Interviewer: The target is the integrase catalytic domain of the transposon Tn7 transposition protein TnsB, from Escherichia coli.

Target sequence: QALGPGSRYEIDATIADIYLVDHHDRQKIIGRPTLYIVIDVFSRMITGFYIGFENPSYVVAMQAFVNACSDKTAICAQHDIEISSSDWPCVGLPDVLLADRGELMSHQVEALVSSFNVRVESAPPRRGDAKGIVESTFRTLQAEFKSFAPGIVEGSRIKSHGETDYRLDASLSVFEFTQIILRTILFRNNHLVMDKYDRDADFPTDLPSIPVQLWQWGM

Starting minibinder: MTEKEKQELLLEALDRALDFVEQVDFASEDAQMDLILRVLEAYEEELDELGAEGARSVDAIIAEVYAEMERE

Every structure, gain, loss and tie here is computed rather than measured.

Is the binder's L11F/L37F mutant predicted to bind more tightly than the starting design?

Designer: No, essentially the same. F11 keeps target V66 and C69 and adds L93 and F116, while F37 adds target Q108. Binder Q7 and L40 lose their contacts with L93 and F116, respectively, so the larger rings may just redistribute packing. The starting design remains the incumbent.

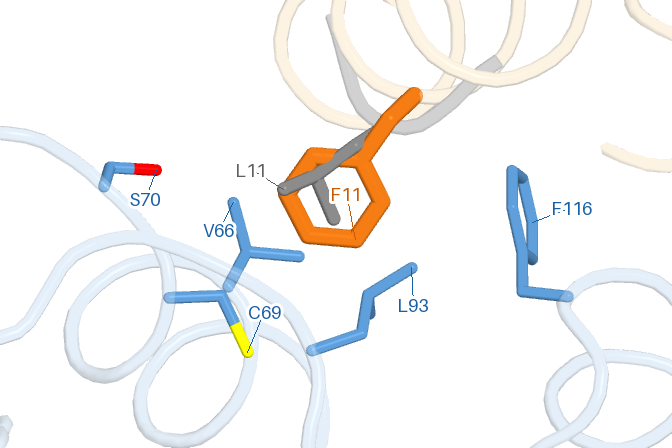
L11F beside target V66, C69, L93 and F116, with the old side chain gray, the new one orange and target residues blue. These views use one predicted model apiece and draw its polar contacts as dashes; a bond that most other predictions lack is treated as absent in the text.

Interviewer: In which direction does E29L push predicted binding?

Designer: Nowhere. Glutamate hydrogen-bonds to target S57 and the backbone of Y58 and V59, at the start of a helix. Leucine instead lies against target Y58 and Q108, and the new packing may offset the lost bonds.

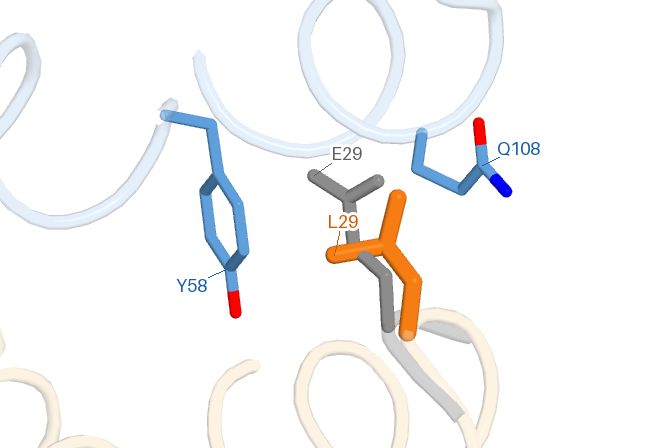
E29L near target Y58 and Q108, with the old binder overlaid on the new pose.

Interviewer: Would the binder fare better or worse after D15V/E29Y?

Designer: Worse, by prediction. V15 only grazes target V66, where aspartate sat snugly, and Y29 touches target S57 and V59 without glutamate's hydrogen bonds. Binder L11 also leaves target V66 and C69. Either mutation could be responsible.

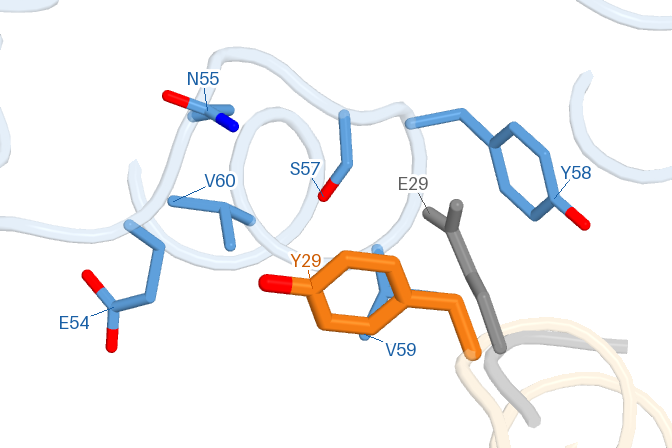
E29Y near target S57, Y58 and V59.

Interviewer: Is Q7L/E29F a poorer binder than the incumbent?

Designer: No, it is modelled as equivalent. L7 trades a hydrogen bond to target F116's backbone for packing against that residue. F29 likewise gives up hydrogen bonds, settling against target Y58, Q108 and V109. Neither is kept.

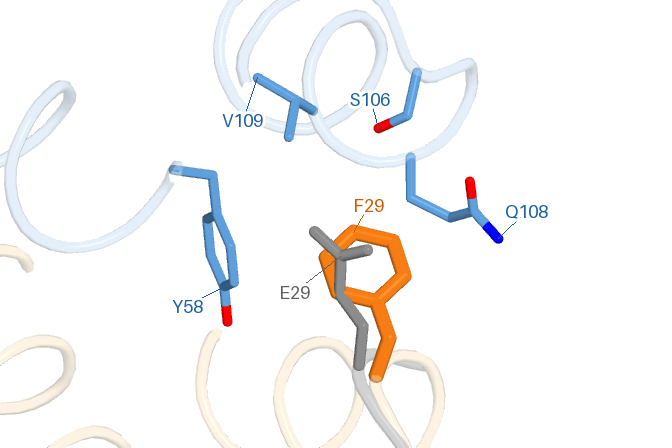
E29F near target Y58, Q108 and V109, with the old binder overlaid on the new pose.

Interviewer: Does E22F/Q32M bind more tightly?

Designer: Slightly, the prediction says, and it becomes the incumbent. On the binder's first helix, E22 hydrogen-bonds to target Q63 but sits near the similarly charged E54; phenylalanine instead covers target V59, V60 and Q63. On the second helix, M32 rests on V59, which glutamine hardly reaches. Both reduced repulsion and nonpolar burial could contribute.

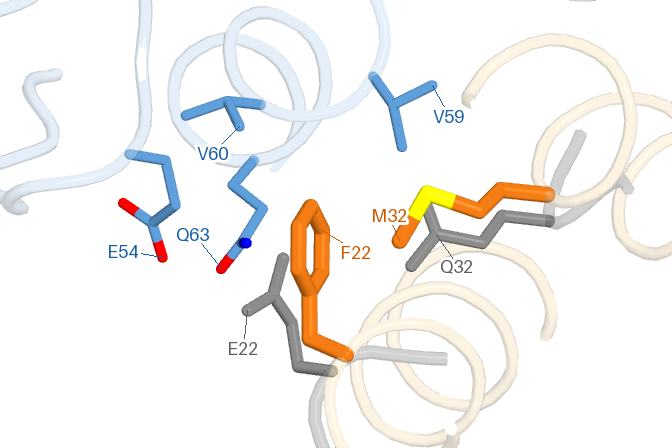
E22F/Q32M with target E54, V59, V60 and Q63.

Interviewer: Which way does M33S move binding?

Designer: Downward, in the model. Methionine spans target Y58, Q108 and L112. Serine keeps the first two and bonds to Y58 through its backbone, but loses L112, as does binder L14. This spot probably needs more nonpolar bulk.

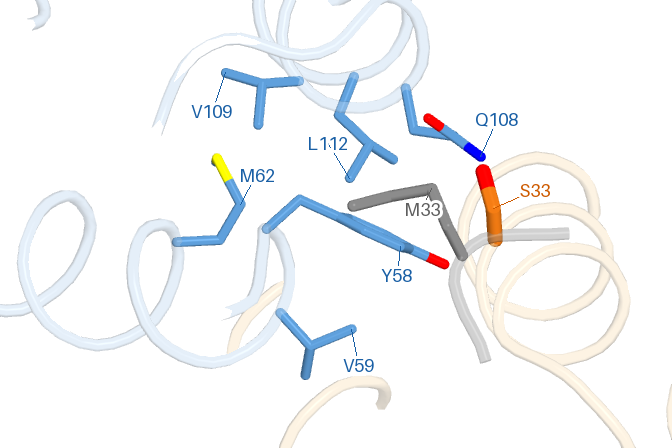
M33S with target Y58, Q108 and L112.

Interviewer: Would binding be better or worse after L10M/L11I?

Designer: Neither; it is expected to be similar, so the incumbent stays. M10 touches target F116 just as leucine does. I11 also keeps F116, while exchanging target V66 and C69 for L93. This patch seems to accept several hydrophobic shapes.

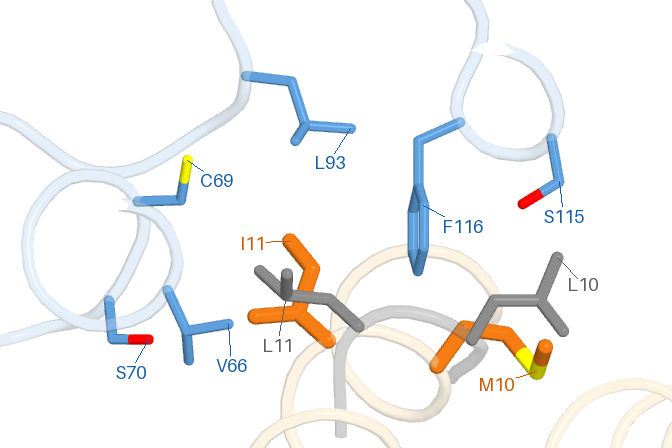
L10M/L11I with target V66, C69, L93 and F116.

Interviewer: Does R16A/M32A make a poorer binder?

Designer: No, a computed equivalent, and it is not carried forward. Position 16 has no lasting target contact with either side chain. A32 nearly loses target V59, suggesting that methionine's contact there is dispensable in this design.

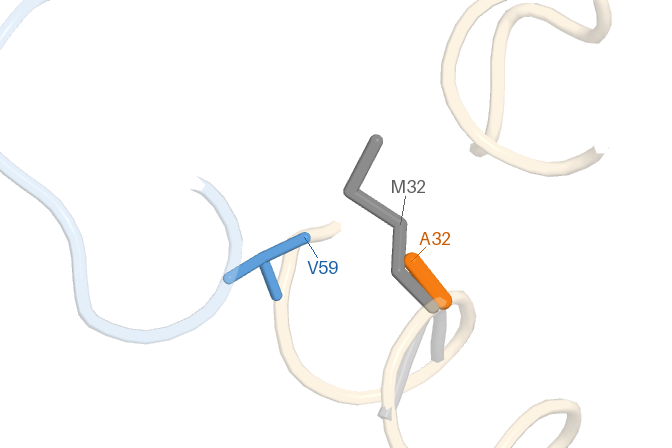
M32A beside target V59.

Interviewer: Does E29D/D30S tighten binding?

Designer: No, predicted binding is essentially unchanged. The shorter D29 loses target S57 and Y58, keeping only V59. S30 drops aspartate's hydrogen bond to target Y58 but retains its backbone bond to Q108. The contacts don't explain why these losses are tolerated.

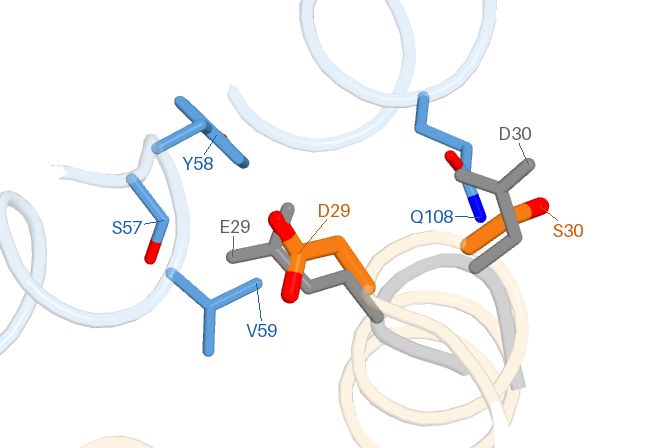
E29D/D30S with target S57, Y58, V59 and Q108.

Interviewer: In which direction does F22M push binding?

Designer: Slightly upward in the prediction, making this the incumbent. Methionine keeps target V60 and exchanges V59 and Q63 for E54. A flexible, uncharged chain may suit this partly polar surface better than a rigid ring.

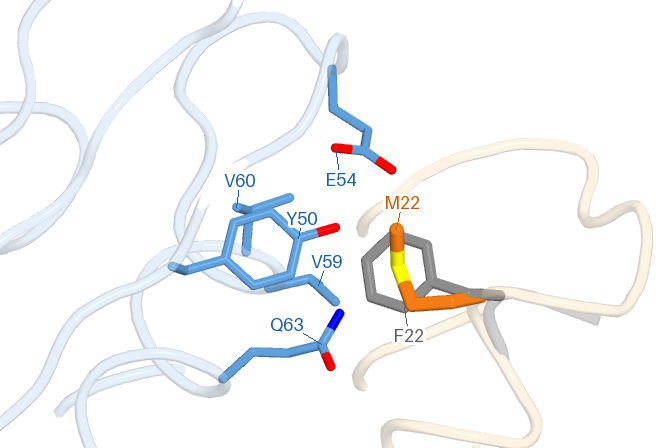
F22M with target E54, V59, V60 and Q63.

Interviewer: With M22 in place, is binding better or worse after E29D/D30S?

Designer: Worse, as modelled. D29 loses glutamate's hydrogen bonds to target S57 and V59, though both new residues bond to Y58 through their backbones. Binder L11, L14 and M33 also lose contacts. A pair tolerated in one design can evidently be costly in a close relative.

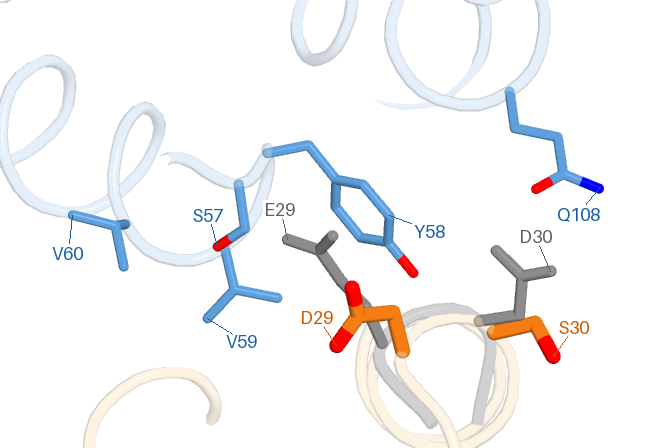
E29D/D30S with target S57, Y58, V59, V60 and Q108.

Interviewer: Is D30S/I36L a poorer binder than the incumbent?

Designer: No, it is predicted to be better, and both mutations are kept. S30 switches from target Y58 to Q108, hydrogen-bonding through both side chain and backbone. L36 meets target L112, as isoleucine does. The gain could come from the new bonds, leucine's shape or both.

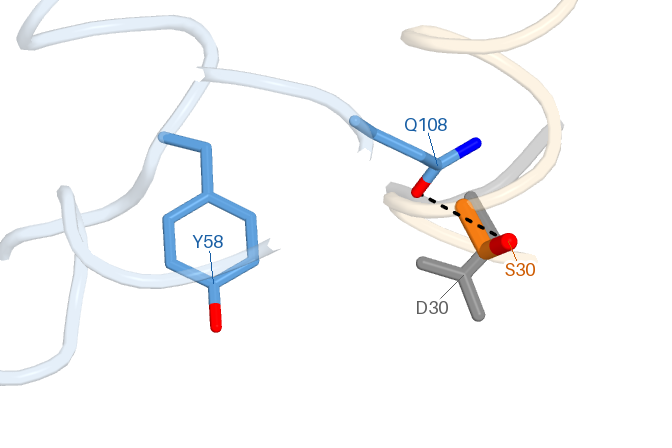
D30S with target Y58 and Q108.

Interviewer: Does E29A/M33Y bind more tightly?

Designer: No, computed binding is far weaker. Alanine stays by target Y58 but loses S57 and the bond to V59's backbone. Y33 gains target A111 but gives up V59 and V109, and first-helix contacts with target L112 and F116 are lost too. The ring may fit poorly, though its effect cannot be separated from alanine's.

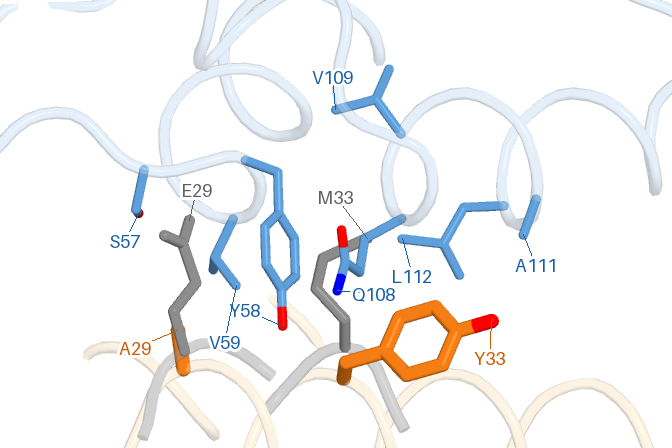
E29A/M33Y with target S57, Y58, V59, V109 and A111.

Interviewer: Where does Q7F/S30H take binding?

Designer: Slightly upward, by prediction, giving a new incumbent. F7 sacrifices the bond to target F116's backbone but lies across L93, F116 and N117. H30 preserves the hydrogen bonds to target Q108 and also leans against it. Both plausibly bury more surface.

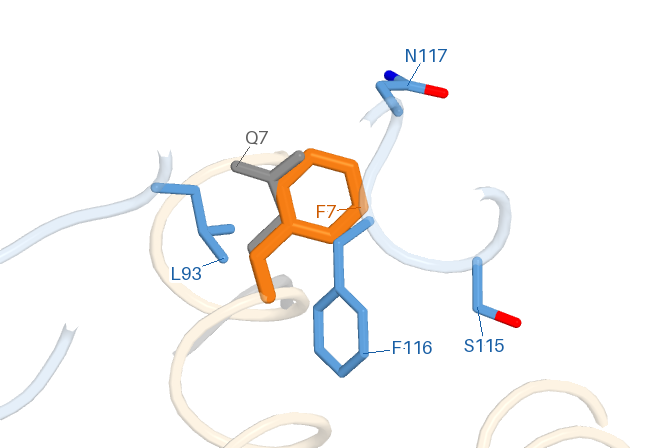
Q7F with target L93, F116 and N117.

Interviewer: Would E3L/M32K bind better or worse?

Designer: Worse, in the model. L3 loses glutamate's hydrogen bond to target N117 and finds no stable replacement, and binder F7 loses N117 too. K32 still touches target V59 but brings a charge to a nonpolar residue. Either change could account for the drop.

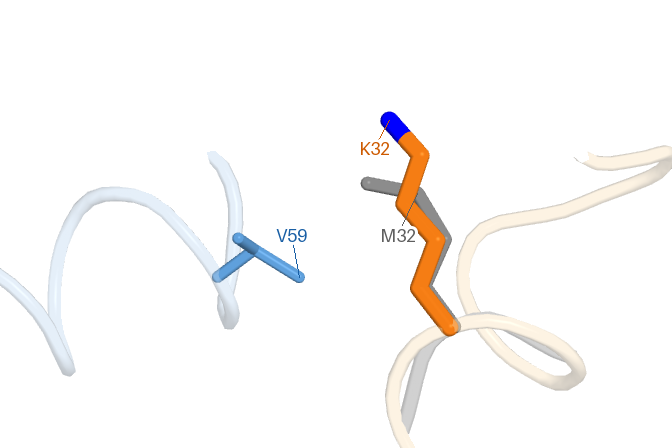
M32K beside target V59.

Interviewer: Is the F7Q reversion a poorer binder?

Designer: Yes, it is predicted to be poorer. Glutamine regains the bond to target F116's backbone but loses the ring's packing against F116 and N117, and binder E3 lets go of N117. Since H30 stays, this isolates a benefit from phenylalanine.

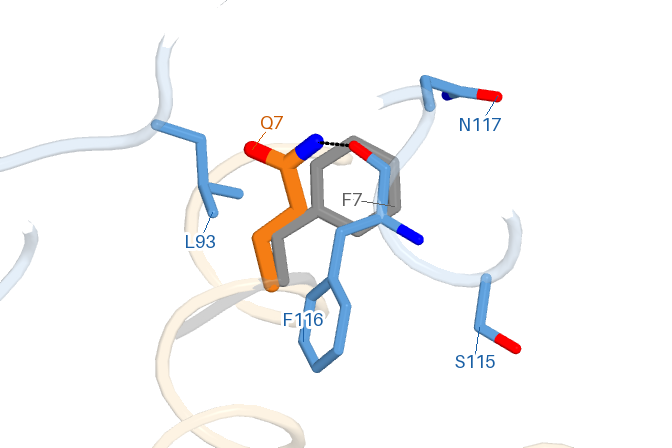
F7Q with target L93, F116 and N117.

Interviewer: Does E29F/M33H bind more tightly than the incumbent?

Designer: No, predicted binding is far weaker. The mutant cannot be placed reliably on the target, so its contacts are unknown. It replaces both the glutamate bonded to the backbone of target Y58 and V59 and the methionine nestled among Y58, V59, Q108 and V109. E29F is tolerated earlier alongside Q7L, which casts suspicion on histidine without isolating it.

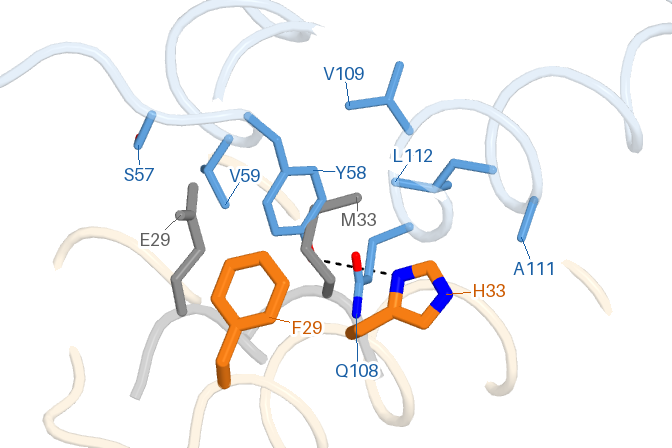
E29F/M33H with target Y58, V59, Q108 and V109.

Interviewer: Which design comes out best overall?

Designer: The incumbent carrying Q7F/E22M/D30H/Q32M/I36L relative to the start. It is predicted to bind far better than the starting design, with a confidently modelled interface.

Its sequence: MTEKEKFELLLEALDRALDFVMQVDFASEHAMMDLLLRVLEAYEEELDELGAEGARSVDAIIAEVYAEMERE

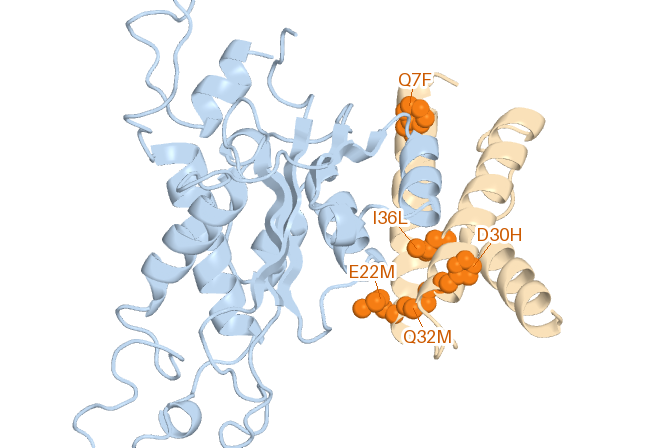
The whole final complex, with the target pale blue, the binder pale orange and side chains that differ from the start as orange spheres.

Interviewer: What does this target want from a binder?

Designer: The predictions favor a hydrophobic face on two helices, supported by hydrogen bonds. Binder L10, L11, L14 and L18 cover target M62, V66, C69, L112 and F116, while L36, L37 and L40 gather around target L112. Enlarging positions 11 and 37 together brings no gain.

On the first helix, they favor phenylalanine at 7 against target F116, and an uncharged chain at 22 near target E54, with methionine slightly ahead of phenylalanine. On the second, they favor methionine at 33 and a residue at 30 that hydrogen-bonds to target Q108. Binder E3 and E29 supply further hydrogen bonds, although leucine can replace E29 in the starting design.

They argue against shrinking M33 to serine, and against losing E3 while placing lysine at 32. Above all, avoid putting a polar ring at 33 while removing E29, the combination behind the largest predicted losses.